# Reading a nanobody interface with an acyl carrier protein

The starting design is a nanobody that lies along a helical face of an acyl carrier protein from Bacillota. Structures and outcomes here are computed: a structure prediction model judges each interface, and nothing is measured in the laboratory.

Target: MNFEEKIISIIKNNTEGKNKDVTISTDIRKDLGIDSFDSLMVITALEDEFSIYIPDTDFEGINTVSDIIRLLLEKYPDLGEKSYD

Starting nanobody: QVQLQESGGGLVQAGGSLRLSCAASGGTFSTLAMGWFRQAPGKEREFVAASFGSGGITYYADSVRGRFTISRDNAKNTVYLEMNSLKPEDTAVYYCAAVVRERRPGGRRSAEVFWGQGTQVTVSS

Folding the sequences together gives this model.
Amino acid sequence: MNFEEKIISIIKNNTEGKNKDVTISTDIRKDLGIDSFDSLMVITALEDEFSIYIPDTDFEGINTVSDIIRLLLEKYPDLGEKSYD
Amino acid sequence: QVQLQESGGGLVQAGGSLRLSCAASGGTFSTLAMGWFRQAPGKEREFVAASFGSGGITYYADSVRGRFTISRDNAKNTVYLEMNSLKPEDTAVYYCAAVVRERRPGGRRSAEVFWGQGTQVTVSS
Repeated sequence: MNFEEKIISIIKNNTEGKNKDVTISTDIRKDLGIDSFDSLMVITALEDEFSIYIPDTDFEGINTVSDIIRLLLEKYPDLGEKSYD
Repeated sequence: QVQLQESGGGLVQAGGSLRLSCAASGGTFSTLAMGWFRQAPGKEREFVAASFGSGGITYYADSVRGRFTISRDNAKNTVYLEMNSLKPEDTAVYYCAAVVRERRPGGRRSAEVFWGQGTQVTVSS
């Protein structure tokens, strides 16, 4: 799967979004109903999958899946050029 | 292990105020996020407020925004919830929670949530 599909998969597996339509425009708090602590669990799952570090201060103003993708590619542009299982 | 100790709950009249405290002990606190959840009888536990890191990033549930204030003392690893203009709907057991994010052997990242035992807040009409 591509990078965007992998991000969506991680979000679905670490939230109650398994049975919901998750897209790049999905707001992780408003649309998925997750709290700020759930956001940290998603962040940690992303760090683990990609072997990266994401300070919690980087998530100020991050609301949608596309915001997450933009944040990650800004810091780690080569992630967008890989295939994921 | 991280241990969380709440205090400050009690009975208060509608319109009144309470201040909850939660002290964290044990573990490593360099990036500890702390917050408050509550659970009313017959309802699911719901998020109330959170304070991330030393930078003071805060989050509030819409139902408490403007009435509750979260703050922290990083030197004491203690978080506070100042509750004003209390309503009967705020009646619940309030739980302190902390997220510990850490690197595991082999370069893996993990996160674990630790919970306090809860403190009862009762708001009478």

Numbering runs sequentially along each chain, without an antibody scheme. The target's Phe37 nestles against the binder's Ala50, Ala97, Val99 and its own framework Phe37. Binder Phe52 covers target Ser36 and Leu40, while CDR3 arginines meet target Glu47 and Asp48. Each mutant is made from, and compared with, the best design so far, called the template.

## The aromatic patch and its acidic flank

Q: What does G35E do in CDR1?

A: Predicted affinity decreases. Binder Gly35 only grazes target Phe37, and the mutant has no reliable pose. A carboxylate probably sits badly beside that nonpolar ring and near target Asp35.

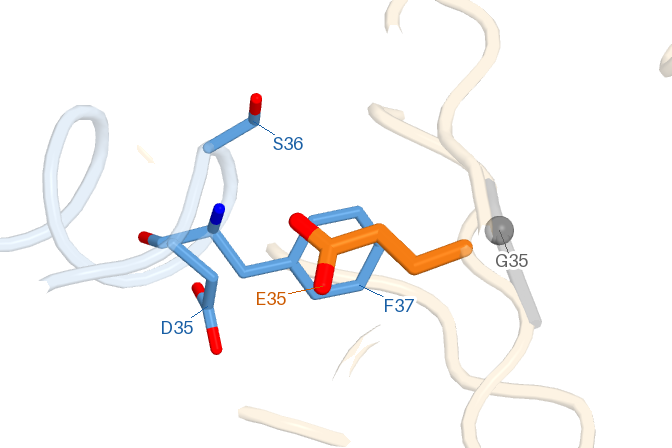
G35E laid onto the earlier pose near target Asp35, Ser36 and Phe37, with the old residue gray, the new orange and the target blue. The close-ups each come from a single predicted structure, whose polar contacts are dashed; the description keeps to bonds found in a majority of the models.

Q: How do R101G and S110K fare together?

A: The mutant is a poorer predicted binder and cannot be placed with confidence. Binder Arg101 pairs with target Glu47 and hydrogen-bonds to Thr44 and the Ile54 backbone, none of which glycine can reach to do. Binder Ser110 just brushes target Thr44, though lysine there may share the blame.

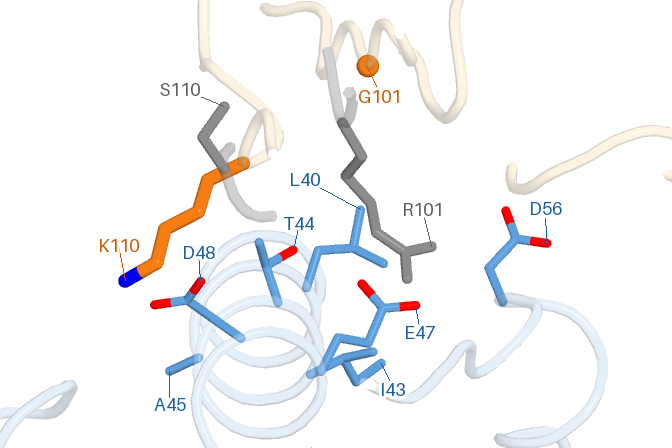
R101G and S110K laid onto the earlier pose near target Thr44, Glu47 and Asp48.

Q: What about S54E in CDR2?

A: The modelled interface improves, and this becomes the template. Binder Ser54 has no lasting contact, whereas glutamate hydrogen-bonds to target Tyr53 and rests against Asp56. Binder Arg103 also engages, pairing with target Glu47, touching Tyr53 and taking over Arg101's bond to the target's Ile54 backbone. These gains apparently outweigh the like charge of Asp56.

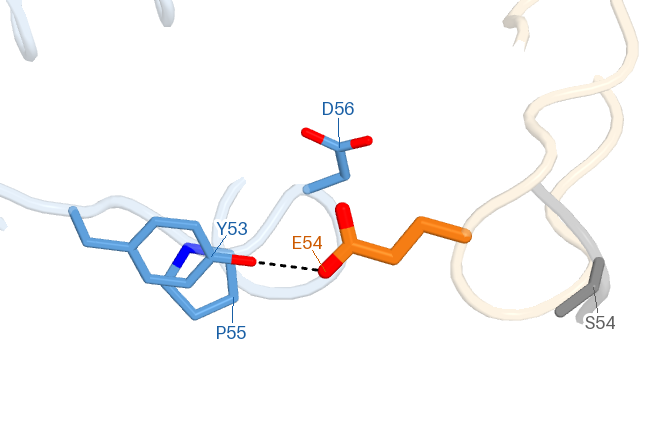
S54E beside target Tyr53, Pro55 and Asp56, with the old binder laid onto the new pose.

## CDR3 and the neighboring CDR2

Q: What follows from A97V with R109T?

A: Predicted affinity decreases sharply, with no dependable pose, and the template stays. Binder Ala97 touches target Phe37, while Arg109 lies along target Glu47, Asp48 and Ser51 and bonds to the Ile52 backbone. Threonine lacks that reach and charge, but valine's branching could also be responsible.

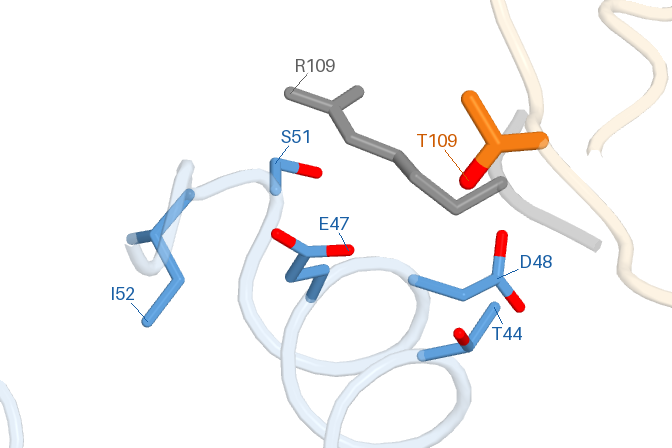
R109T near target Glu47, Asp48, Ser51 and Ile52.

Q: And F52W with A97Q?

A: The modelled interface deteriorates badly, and the pose becomes uncertain. Binder Phe52 covers target Ser36, Leu40 and Asp56, and Ala97 meets target Phe37. Either the larger ring or a polar amide in these largely nonpolar surroundings might be the cause.

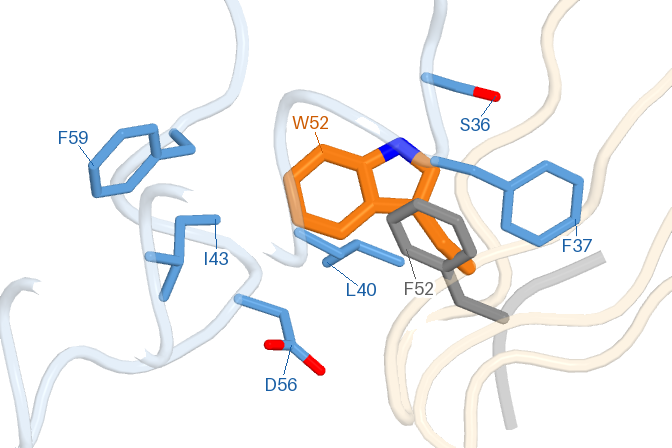
F52W near target Ser36, Leu40, Ile43 and Asp56.

Q: Suppose F52W comes with R101K and R103Y?

A: Predicted affinity is essentially unchanged, so the template remains. Binder Trp52 keeps phenylalanine's contacts and adds target Ser39, Ile43 and Phe59. Binder Lys101 pairs with target Glu47, where Arg101 pairs with Asp56, and Tyr103 gives up Arg103's contacts. Gains and losses may cancel. Since tryptophan can fit, A97Q looks the likelier problem in the previous mutant.

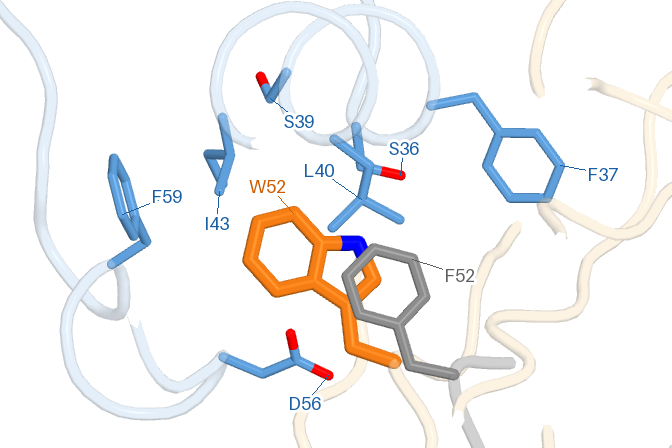
F52W among target Ser36, Ser39, Leu40, Ile43, Asp56 and Phe59.

Q: What happens with M34Y, R101Y and R103Y?

A: This is a much poorer predicted binder, without a trustworthy pose. The binder loses both the Arg101 salt bridge to target Asp56 and the Arg103 bridge to Glu47, this time with no lysine to compensate. Replacing binder Met34, which skims target Phe37, might also disturb the fold.

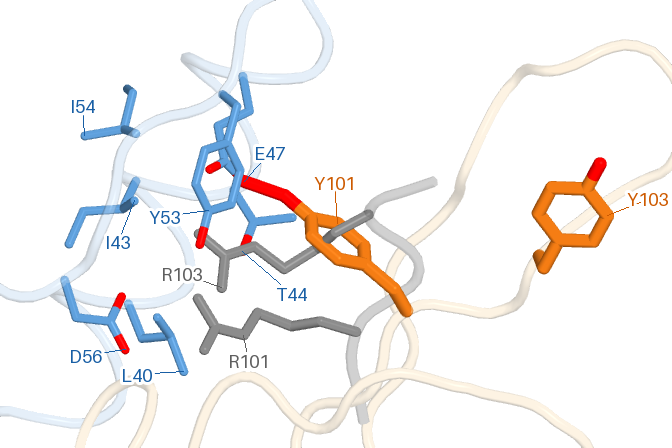
R101Y and R103Y near target Glu47, Tyr53, Ile54 and Asp56.

Q: How does E54S with V99P compare?

A: Predicted affinity decreases steeply, and no clear pose emerges. E54S removes the bond to target Tyr53, but only restores the starting residue, which supports a pose. That points to proline, which replaces binder Val99 against target Phe37 and Leu40 and probably distorts the CDR3 backbone.

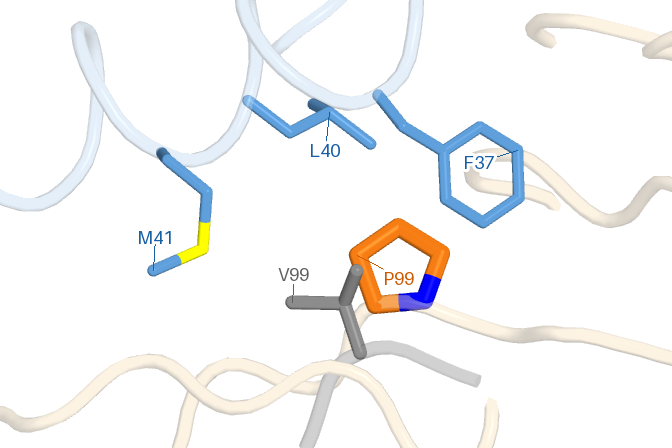
V99P near target Phe37, Leu40 and Met41.

## Around the target's Ser36 and Phe37

Q: What is the effect of G35I with Y59K?

A: The modelled interface holds roughly level, and neither mutation is kept. Binder Lys59 touches target Ser36, as tyrosine does. Binder Ile35 now presses on target Phe37, but Ala50 and Ala97 lose that ring and Val99 loses target Leu40. Position 35 thus accepts a nonpolar side chain, seemingly by trading contacts.

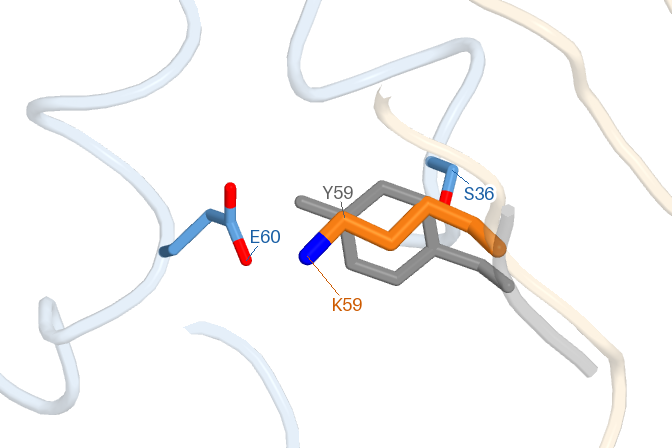
Y59K near target Ser36 and Glu60.

Q: What of Y59N, A97V and A98W?

A: The modelled interface deteriorates greatly, leaving the pose unresolved. Binder Tyr59 rests on target Ser36, Ala97 touches target Phe37, and Ala98 hardly reaches it. A97V recurs in a setback, which is suggestive, but it is never tested alone.

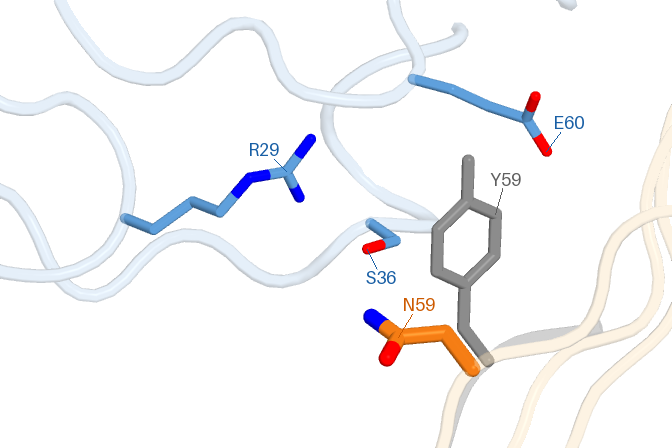
Y59N laid onto the earlier pose near target Arg29, Ser36 and Glu60.

Q: Where do M34L and A50W lead?

A: They give a far poorer predicted binder with no settled pose. Binder Ala50 lies directly against target Phe37, so tryptophan may occupy space the ring needs. Binder Met34 makes only glancing contact with it, yet an effect of leucine cannot be excluded.

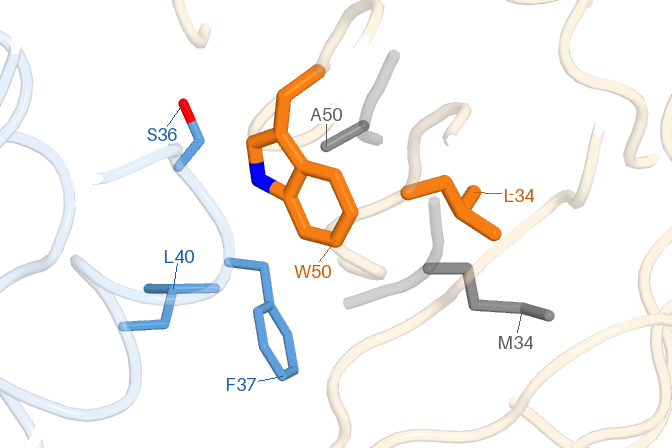
A50W and M34L near target Ser36, Phe37 and Leu40.

Q: And G53A with V113I?

A: Predicted affinity increases, and both enter the template. Binder Ile113 keeps valine's contact with target Phe37 and extends to Met41, a natural match for a longer nonpolar side chain. Neither glycine nor alanine at binder position 53 makes steady contact, but neighboring Glu54 gains a bond to the target's Asp56 backbone. Either mutation may contribute.

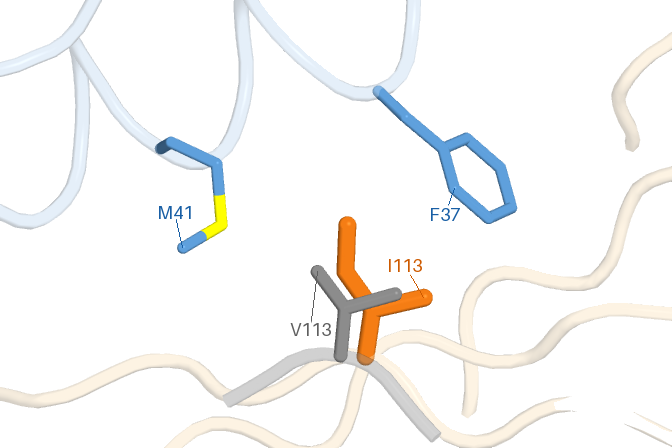
V113I beside target Phe37 and Met41.

## Between the target's Leu40 and Asp56

Q: What do F52L, E54R and V99F produce?

A: Predicted affinity decreases dramatically, and the model cannot settle on a pose. Binder Phe52 and Val99 both lean on target Leu40, and one shrinks while the other grows. Glu54's bonds to target Tyr53 and the Asp56 backbone are also at stake. Placing a positive charge near Asp56 does not rescue this combination.

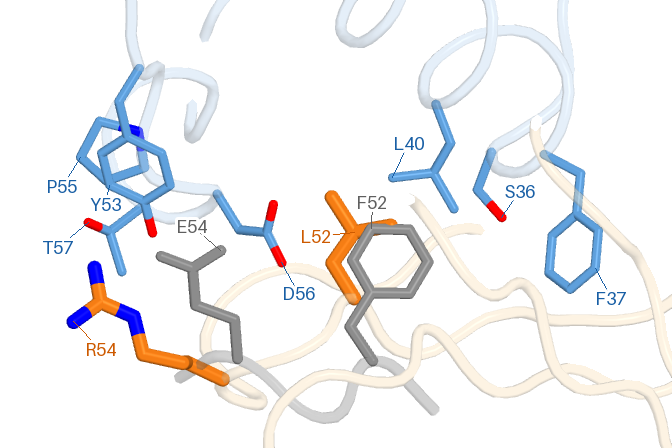
E54R and F52L near target Ser36, Leu40, Tyr53 and Asp56.

Q: How about A98S, R103D and A111L?

A: The mutant is a markedly poorer predicted binder, with no convincing pose. Binder Arg103 pairs with target Glu47 and Asp56, which would be expected to repel aspartate. Leucine may also crowd target Met41 and Thr44, where binder Ala111 fits. The role of binder Ala98, at the fringe of target Phe37, is unclear.

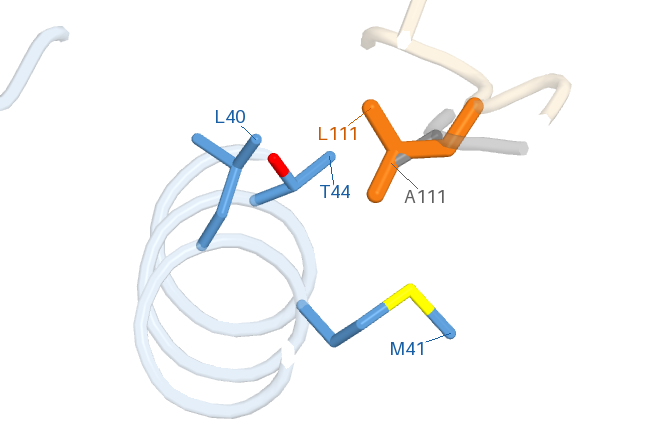
A111L near target Leu40, Met41 and Thr44.

Q: What comes of A33S, F52Y and I57L?

A: The modelled interface improves, and all three join the template. Binder Tyr52 keeps the ring against target Ser36 and Leu40, touches Asp56 and hydrogen-bonds to the Ser36 backbone. Binder Leu57 retains target Thr57 and Glu60 but leaves Asp56, and Ser33, like alanine, only skims target Phe37 and Leu40. The new bond is a plausible explanation, though it is not isolated.

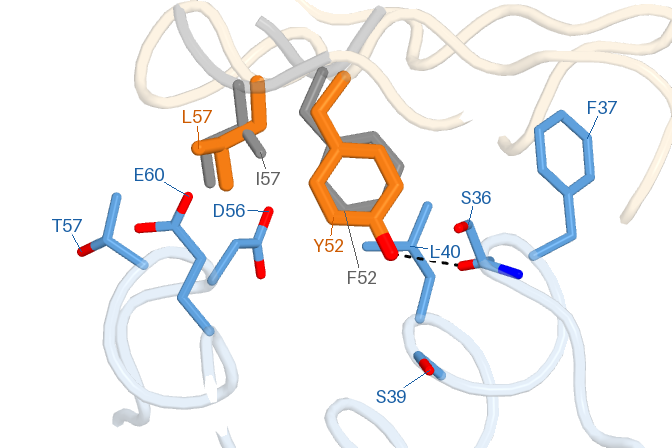
F52Y and I57L near target Ser36, Leu40, Asp56, Thr57 and Glu60.

Q: Now consider Y52H, V99S and S110K: what changes?

A: The modelled interface deteriorates severely, with no reliable placement. Histidine is probably too short to reproduce binder Tyr52's bond to target Ser36, and serine removes Val99's nonpolar cover of target Phe37 and Leu40. S110K, beside target Thr44, again accompanies a loss, but never alone.

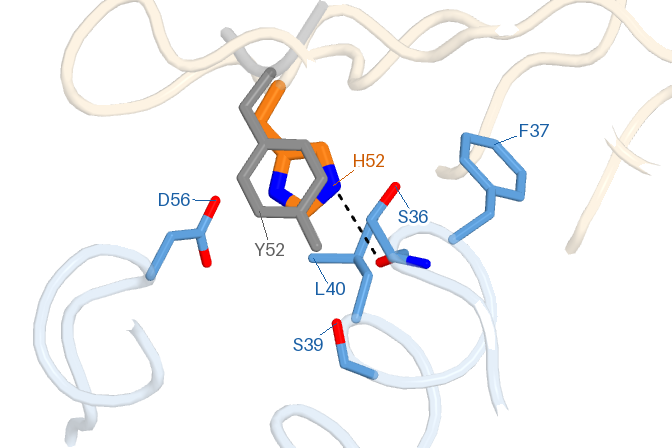
Y52H near target Ser36, Ser39, Leu40 and Asp56.

## CDR3 across the helical face

Q: What does A97W do alongside S110T?

A: Predicted affinity stays about the same, as does the template. Binder Trp97 reaches target Leu40 as well as Phe37, and Val99 gains target Met41, but Ala50 loses the ring. Binder Arg101 swaps target Thr44 for the Ile54 backbone, and Glu54 adds a backbone bond to target Asp56. Binder Thr110 remains marginal. Bulk at position 97 evidently can fit.

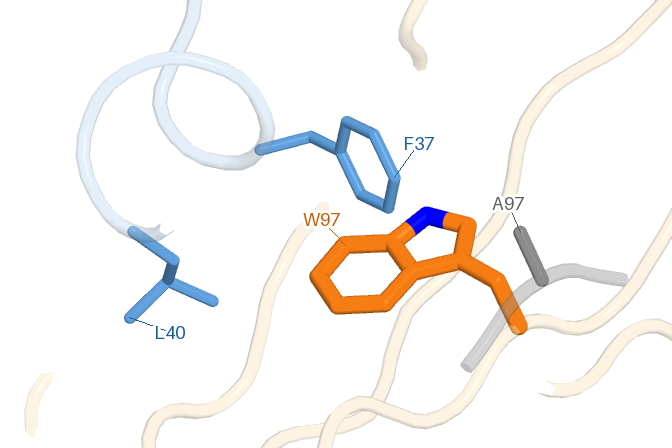
A97W beside target Phe37 and Leu40.

Q: And A97W alongside E102Q?

A: This is a comparable predicted binder, and it is not retained. The same exchanges appear, suggesting that tryptophan drives them, and binder Arg103 additionally loses its salt bridge to target Asp56. Binder position 102 stays without lasting contact.

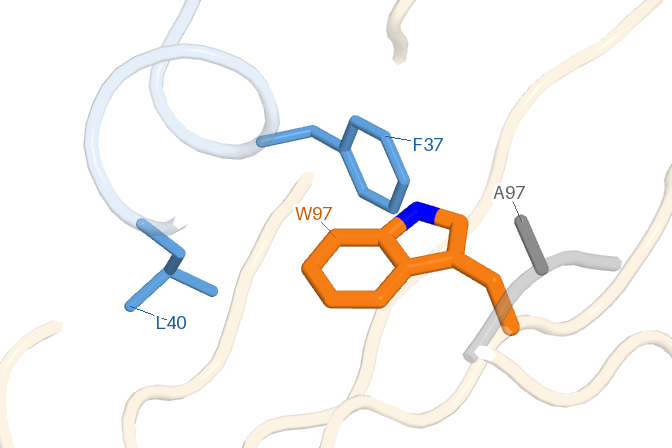
A97W near target Phe37 and Leu40, in the mutant carrying E102Q.

Q: What results from S33G, L57A and R103M?

A: Predicted affinity decreases substantially. Binder Met103 holds none of arginine's contacts with target Glu47, Tyr53, Ile54 and Asp56, although Arg101 picks up the Ile54 backbone. Binder Glu54 loses its hydrogen bonds, Ala57 loses target Thr57, and Gly33 stays peripheral. The polar network seems to unravel, but no single mutation can be blamed.

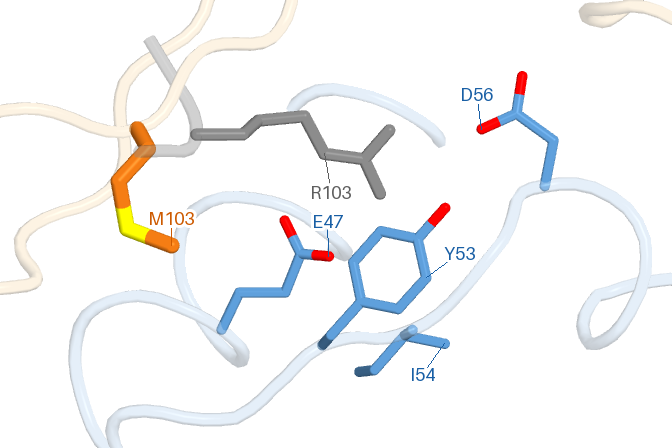
R103M near target Glu47, Tyr53, Ile54 and Asp56.

## What this target wants

The best design carries A33S, F52Y, G53A, S54E, I57L and V113I. It is a far better predicted binder than the start, with a confidently modelled interface.

Final nanobody: QVQLQESGGGLVQAGGSLRLSCAASGGTFSTLSMGWFRQAPGKEREFVAASYAEGGLTYYADSVRGRFTISRDNAKNTVYLEMNSLKPEDTAVYYCAAVVRERRPGGRRSAEIFWGQGTQVTVSS

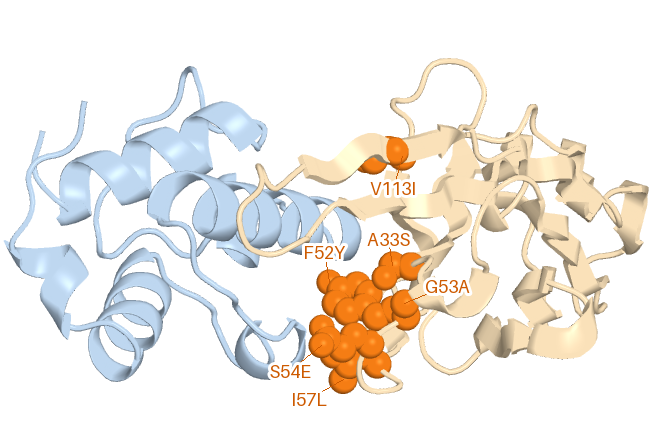
The whole final complex, with the target pale blue, the binder pale orange and side chains that differ from the start as orange spheres.

The predictions favor a nonpolar cradle for target Phe37, Leu40 and Met41, formed by binder Phe37, Ala50, Ala97, Val99, Ala111 and Ile113. Beside it they favor an aromatic ring at binder position 52, with tyrosine able to bond to target Ser36, and Glu54 reaching target Tyr53. Along target Glu47, Asp48 and Asp56, they favor long, positive side chains at binder positions 101, 103, 108 and 109.

Extra bulk at binder positions 35 and 97 can fit, but shows no predicted gain. The predictions disfavor glutamate at 35 and proline at 99. More tentatively, since these mutations come in combinations, they argue against polar groups in the cradle, large side chains at 50 and 111, and stripping positive charge from CDR3.